# Side-chain swaps in a nanobody against ribosomal protein bL21

The target was the bacterial large ribosomal subunit protein bL21.

Target sequence: MYAIIATGGKQYKVAEGDIIKVEKLGVEAGETYTFDQVLAVSNDKLVVGEPTVAGATVTASVIGDGKAKKVIVYKYKRKTGYHKKNGHRQQYTAVKIEKINA

Starting nanobody, numbered sequentially along the chain: QWQLVESGGGLVQAGGSLRLSCTASGFDLYDYDMGWYRQTAGNEREWVAAIIDGELIAYADSVKGRFTISRDNAKNTVYLQMNSLKPEDTAVYYCAAWKETGDYLPYYKKYWGQGTPVTVSS

Here is the predicted structure of the unmutated complex.
Amino acid sequence: MYAIIATGGKQYKVAEGDIIKVEKLGVEAGETYTFDQVLAVSNDKLVVGEPTVAGATVTASVIGDGKAKKVIVYKYKRKTGYHKKNGHRQQYTAVKIEKINA
Amino acid sequence: QWQLVESGGGLVQAGGSLRLSCTASGFDLYDYDMGWYRQTAGNEREWVAAIIDGELIAYADSVKGRFTISRDNAKNTVYLQMNSLKPEDTAVYYCAAWKETGDYLPYYKKYWGQGTPVTVSS
Repeated sequence: MYAIIATGGKQYKVAEGDIIKVEKLGVEAGETYTFDQVLAVSNDKLVVGEPTVAGATVTASVIGDGKAKKVIVYKYKRKTGYHKKNGHRQQYTAVKIEKINA
Repeated sequence: QWQLVESGGGLVQAGGSLRLSCTASGFDLYDYDMGWYRQTAGNEREWVAAIIDGELIAYADSVKGRFTISRDNAKNTVYLQMNSLKPEDTAVYYCAAWKETGDYLPYYKKYWGQGTPVTVSS
């Protein structure tokens, strides 16, 4: 059984027990969060929403917030010790998928 | 070629300790999120602990304060230190590694170890 959810301008294929990283939700670690933008659910058969599956939700528990690894760009002149960091780290919320309610 | 291998399971008395190890071969754990799951006969796998991007650590309520997850990148190994063990902790323990994949529709491809049995006698 899986669902396709939309959150933070992205879509994710999820199953119960998955730990995924989504755009920051602004919710405290340990709290329950409900994704209500469910685009599809596959159990015995695929149900596709128009655009969402009416009444479907996905509940998750919030693990916490984090930042993706930094991208480090090295210049060709390693002999000089030159090295430039790209400091952008995308913020995320990690969640554990508890239940697909369809 | 790509493997997770758990070790360190066994029989232990209630109140005792075990340290589980999970070593990856064929890939670098640095690039993955890691976790431990456990399963009793006739039940689904239950999440136990995770270490995400090597920094964000979380535990199931049933093991908080007793279990500690850690990672040694040089050994390509994740650990689960299990203290104050209870008979309810009896299960097969599985290591898992996952990472977001898929360009158009992201999903989390998950790799599993074979499992290491833990028995806690009363």

None of these binders was made or assayed, so all structures and binding effects are predictions.

## D33T and W98M

The binder's D33, in CDR1, formed a salt bridge with target K21, while W98, in CDR3, lay against target I19 and hydrogen-bonded to its backbone. With both swapped, the candidate was predicted to bind worse than the start. T33 only grazed I19 and M98 made no lasting contact, so either loss could have been responsible.

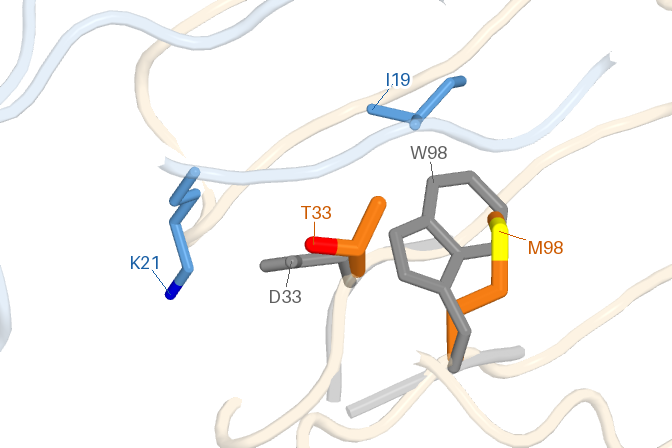
D33T and W98M beside target I19 and K21, with old side chains gray, new ones orange and target residues blue. Each close-up shows one of several predicted models, with close polar atoms joined by dashes; the text counts only contacts that most of the models share.

## L56K and Y108M

L56, in CDR2, rested on target I63 and G64, and Y108, in CDR3, met target I20 and hydrogen-bonded to the K21 backbone. This candidate was predicted to bind worse. K56 added target D65 and M108 retained I20, but the hydrogen bonds from binder positions 108 and 98 disappeared, which may have contributed.

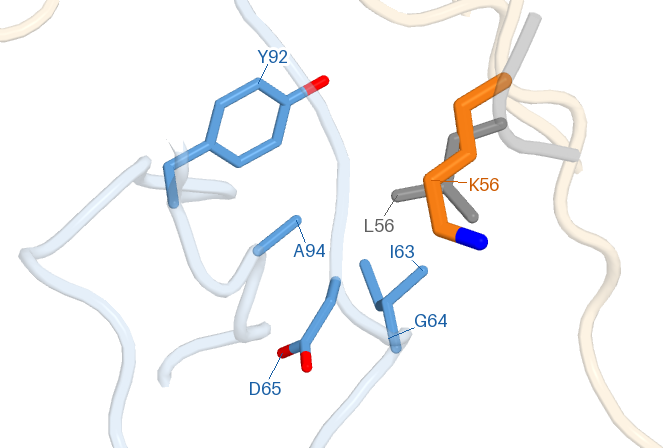
L56K near target I63, G64 and D65.

## D31L and P106E

D31, in CDR1, paired with target K69, and P106, in CDR3, shared a backbone hydrogen bond with target K13. Predicted binding hardly changed. L31 lost the salt bridge, while E106 added a backbone bond to target Q11 and contact with Y12, so loss and gain may have cancelled. Neither swap was kept.

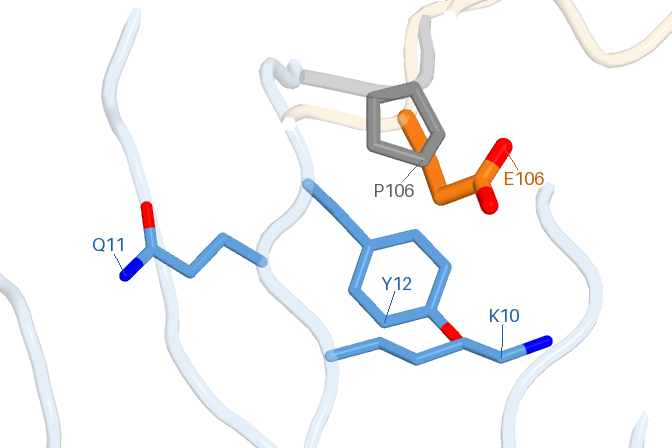
P106E beside target K10, Q11 and Y12.

## L105F and Y108Q

In CDR3, L105 nestled among target I4, Q11, Y12 and K13, while Y108 engaged target I20 and K21. The candidate was predicted to bind about as well as the start, which remained the best design so far. F105 kept only I4 and Q11, Q108 bonded to the target's I19 backbone, and binder P106 lost its backbone bond. The contacts did not explain why these losses were tolerated.

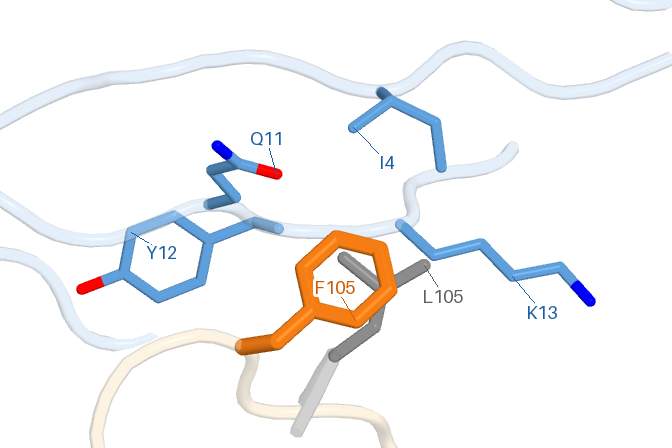
L105F among target I4, Q11, Y12 and K13.

## D33N and I52R

D33 paired with target K21, and I52, in CDR2, sat among target I19, K21, I63 and Y92. Predicted binding became far worse, and the nanobody could not be placed reliably. Removing a negative charge and adding a positive one beside a lysine was probably unfavorable, though the two effects could not be separated.

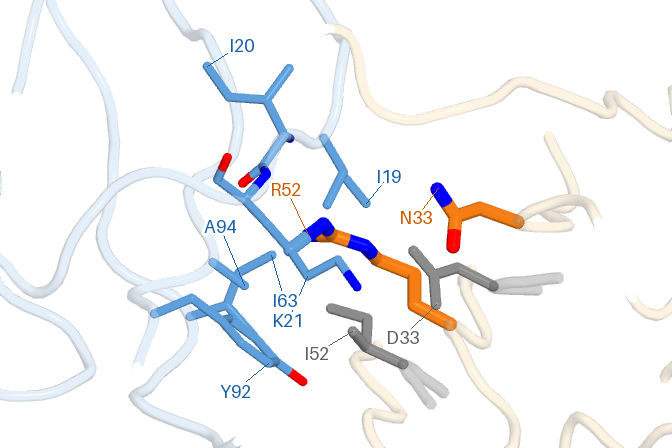
I52R and D33N near target I19, K21, I63 and Y92.

## Y108I

Y108, which touched target I20 and bonded to the K21 backbone, was swapped alone. The candidate was predicted to bind better and became the best design so far. I108 lay against target D18 and I20, although the hydrogen bond was gone and binder I52 lost contact with K21. A compact, branched hydrophobic side chain apparently suited this strand better than the ring.

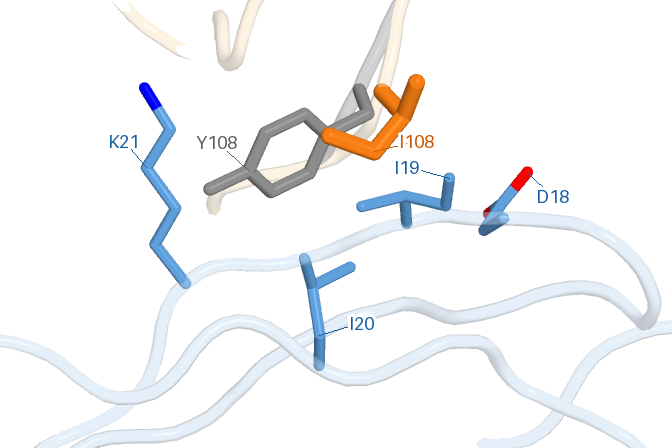
Y108I along target D18, I19, I20 and K21.

## D33R

Arginine replaced the binder aspartate that paired with target K21. The result was predicted to bind far worse than the best design so far. No dependable arrangement of the complex emerged, plausibly because attraction to the lysine had turned into repulsion.

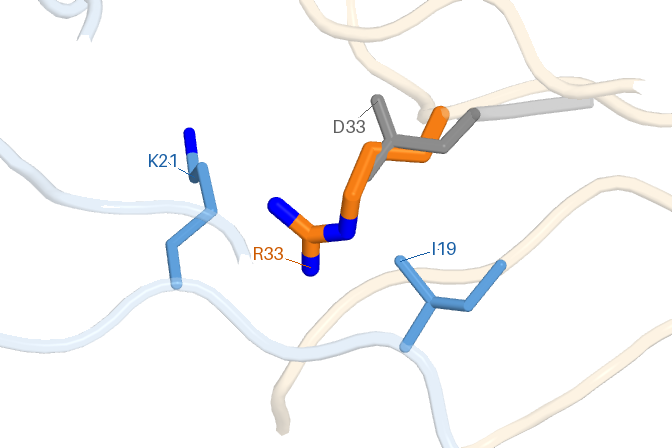
D33R beside target I19 and K21.

## L105F and I108S

L105 contacted target I4 and Q11 through K13, and I108 covered target D18 and I20. Swapping both gave worse predicted binding. F105 merely brushed Q11, S108 made no persistent contact, and binder P106 lost its backbone bond. That bond vanished in both candidates containing F105, suggesting that the ring disturbed the loop.

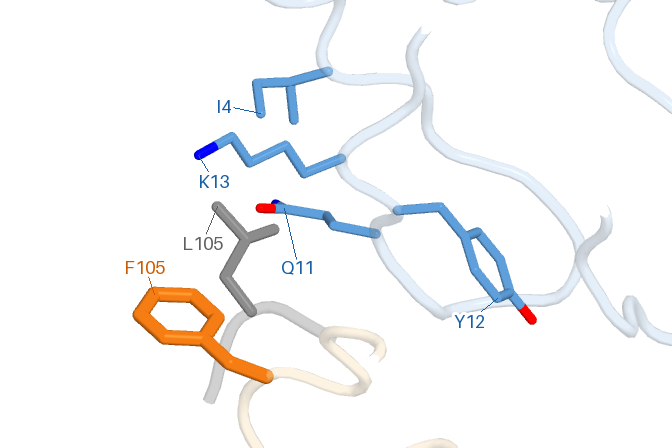
L105F with target I4, Q11, Y12 and K13.

## D33I and L56H

D33 supplied a salt bridge to target K21, while L56 leaned on target I63 and G64. This candidate was predicted to bind far worse, and its placement was too uncertain to assign contacts. Loss of the aspartate was a likely cause, but the histidine may have contributed.

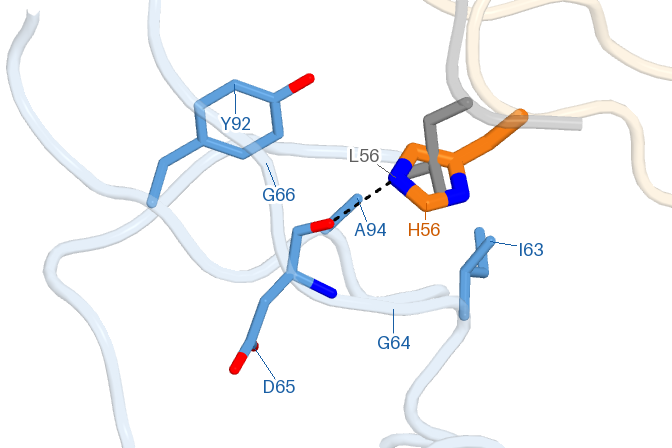
L56H near target I63, G64, D65 and G66.

## D53F and G54S

In CDR2, D53 formed a salt bridge with target K21 and both touched and hydrogen-bonded to target Y92, while G54 grazed target K69. Predicted binding was far worse after the swaps. F53 lay against target K21, A68 and Y92, and S54 found no regular partner. Nonpolar contact seemingly could not replace the polar bonds, although losing glycine may also have strained the loop.

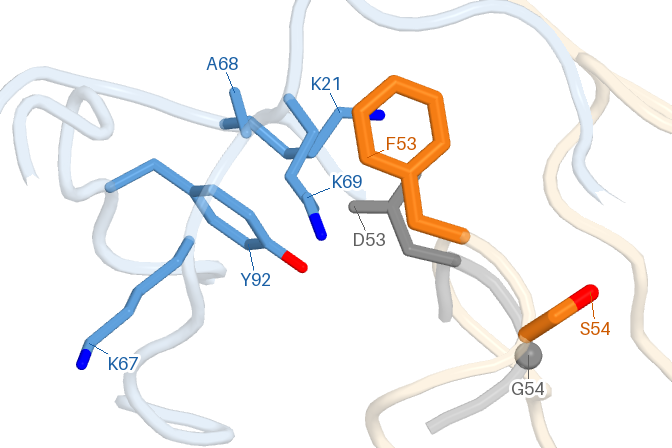
D53F and G54S near target K21, A68, K69 and Y92.

## A58G and L105I

A58, in CDR2, touched target I63, and L105 sat among target I4, Q11, Y12 and K13. The candidate was predicted to bind better, and both swaps were carried forward. I105 kept the same partners. G58 largely withdrew from I63, which binder W47 now reached, and binder I52 regained target K21. Removing a methyl group may have let neighbors settle closer, but neither swap was tried alone.

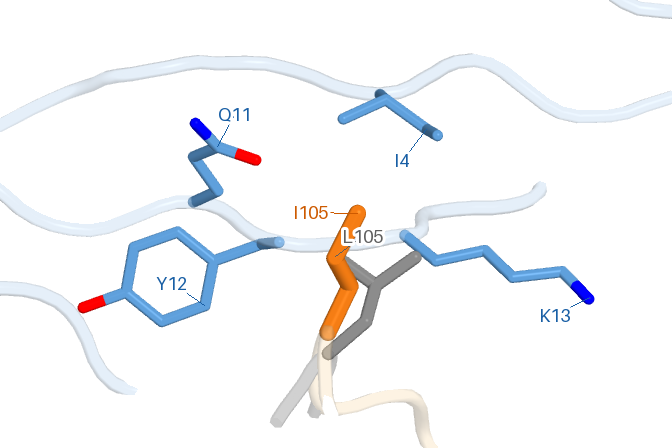
L105I among target I4, Q11, Y12 and K13.

## W98F and I105W

W98 rested on target I19, and I105 met target I4 and Q11 through K13. Together, the swaps led to worse predicted binding. F98 retained I19, whereas W105 gained a hydrogen bond to Q11 but lost Y12 and K13. Like phenylalanine, tryptophan seemed to fit position 105 awkwardly, though the smaller ring at 98 could also have mattered.

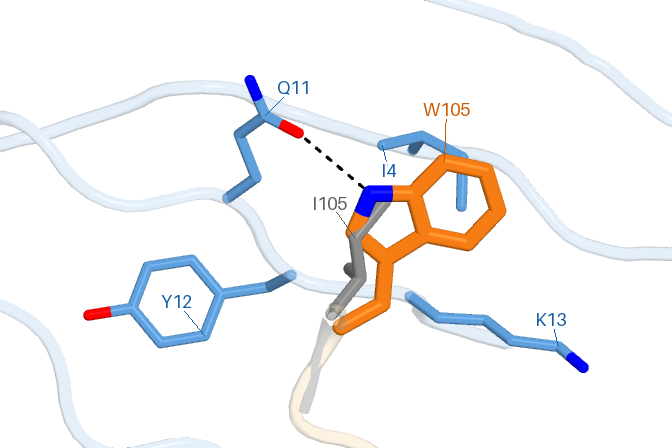
I105W beside target I4, Q11, Y12 and K13.

## I52T and D53P

I52 contacted target K21, I63 and Y92, while D53 now paired with target K21 and K69 and hydrogen-bonded to Y92. The candidate was predicted to bind far worse. T52 only skimmed Y92, and P53 touched just K69. Stripping both hydrophobic and charged partners from around K21 and Y92 probably accounted for the decline.

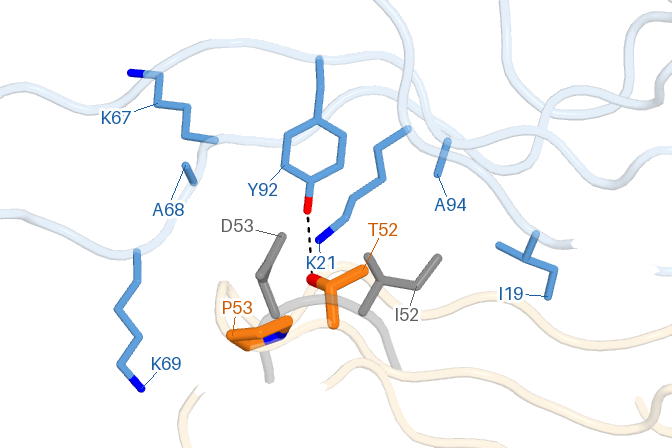
D53P and I52T near target I19, K21, K69 and Y92.

## K99E and P106I

K99, in CDR3, had no consistent target partner, and P106 made a backbone bond to target K13. Predicted to bind better, this candidate became the best design so far. I106 kept that bond, added another to target Q11, and lay against target K10 and Y12. Unlike proline, isoleucine has a backbone NH to donate, which probably extended the strand pairing.

E99 still lacked a partner, but neighboring E100 now touched target K21 and bonded to its backbone, while binder I105 lost target I4. An indirect contribution from K99E therefore remained possible.

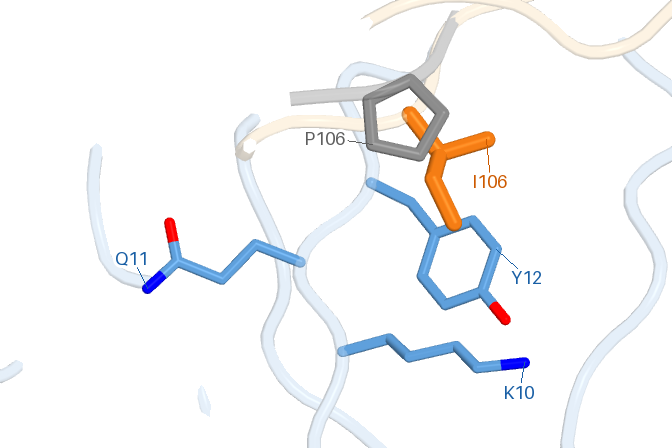
P106I alongside target K10, Q11 and Y12.

## I106W

I106 touched target K10 and Y12 and shared backbone bonds with target Q11 and K13. With tryptophan there, the nanobody was predicted to bind worse. All those contacts persisted, so they did not explain the result, although the larger ring may have been harder to accommodate.

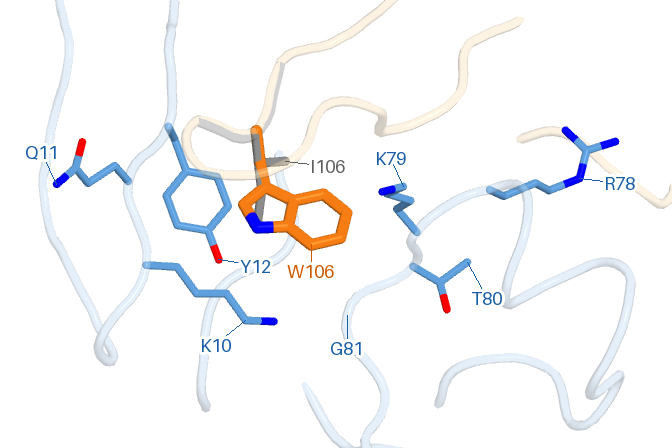
I106W near target K10, Q11, Y12 and R78 through G81.

## K109E and K110Y

In CDR3, K109 made no sustained contact, and K110 formed a salt bridge with target D18. The swaps left predicted binding essentially unchanged and were not retained. Y110 lay against D18 and hydrogen-bonded to it, perhaps compensating for the lost charge pair, while E109 remained unengaged.

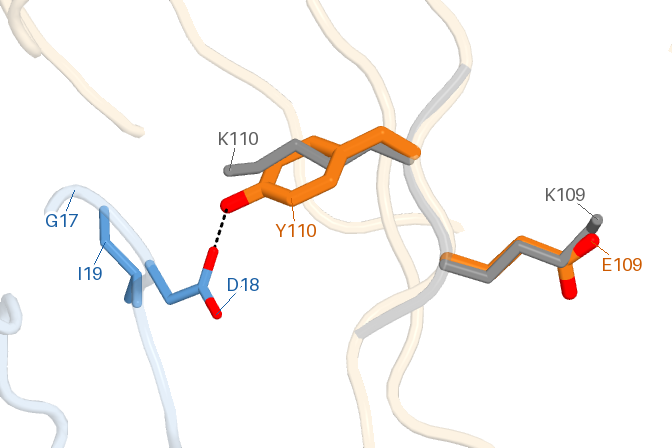
K110Y and K109E near target G17, D18 and I19.

## D33T

Threonine replaced D33, the salt-bridge partner of target K21, with no accompanying swap. The candidate was predicted to bind far worse. T33 held no stable contact and binder I108 lost target D18. Although binder D53 gained close contact with K21, it apparently could not substitute for the missing carboxylate.

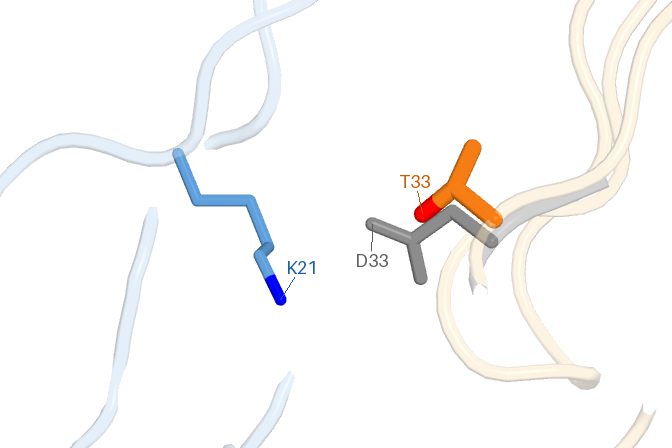
D33T beside target K21.

## E100Q and Y104N

In CDR3, E100 touched target K21 and bonded to its backbone, while Y104 brushed target Q11. This candidate was predicted to bind about equally well and was set aside. Both new residues reproduced the old contacts, suggesting that neither the charge at 100 nor the ring at 104 was essential.

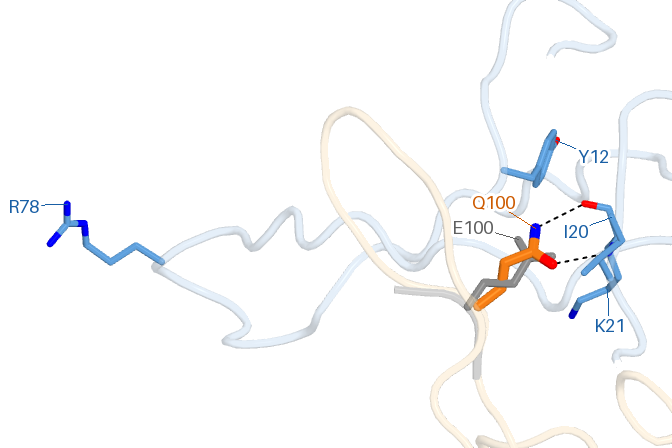
E100Q near target Y12, I20, K21 and R78.

## I106E

Glutamate replaced I106, which lay against target K10 and Y12 and paired with the Q11 and K13 backbone. Worse predicted binding followed. E106 preserved the backbone bonds and Y12 contact but lost K10, while binder L56 and E100 lost close contact with target D65 and K21, respectively. Isoleucine's side chain thus seemed to contribute beyond the backbone pairing.

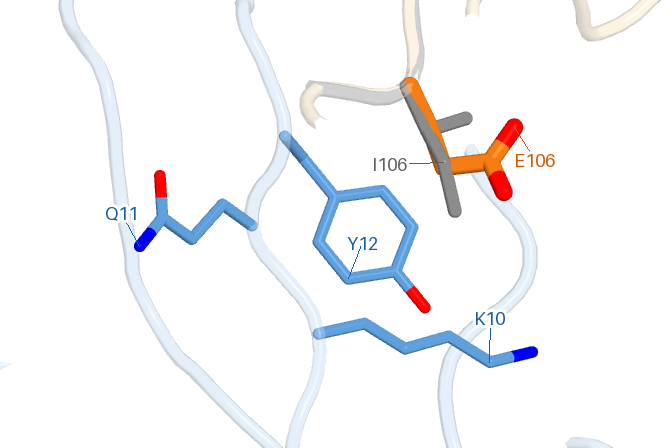
I106E beside target K10, Q11 and Y12.

## A58G, K99E, L105I, P106I and Y108I together

The best design overall carried these five swaps. It was predicted to bind far better than the start, with a confidently modelled interface.

Final sequence: QWQLVESGGGLVQAGGSLRLSCTASGFDLYDYDMGWYRQTAGNEREWVAAIIDGELIGYADSVKGRFTISRDNAKNTVYLQMNSLKPEDTAVYYCAAWEETGDYIIYIKKYWGQGTPVTVSS

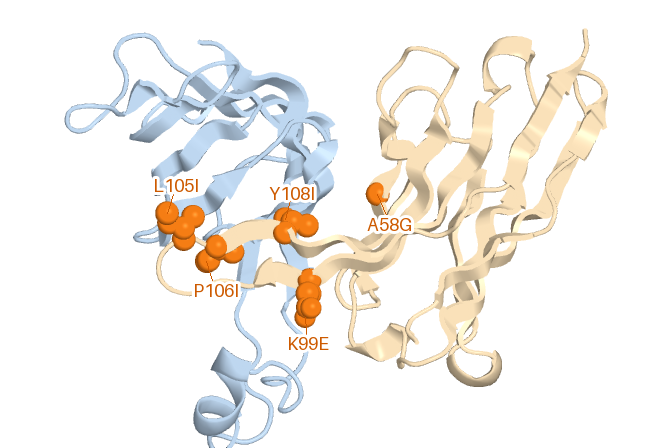
The whole final complex, with the target pale blue, the binder pale orange and side chains that differ from the start as orange spheres.

The predictions favored a binder that surrounded target K21 and Y92 with aspartates at 33 and 53 and a hydrophobic isoleucine at 52. The evidence was clearest for D33, since the other two were changed only in pairs of swaps. Nearby, binder W47, L56 and W98 provided nonpolar cover for target I19 and I63.

In CDR3, the predictions favored compact, branched hydrophobic residues along the target's strands: isoleucine or leucine at 105, isoleucine at 106 with its backbone paired to target Q11 and K13, and isoleucine at 108 against target D18 and I20. Binder positions 100, 104, 109 and 110 tolerated the swaps tried. The modelled results argued against removing either aspartate, placing positive charge near target K21, putting tryptophan or glutamate at 106 and, less firmly, introducing aromatic rings at 105.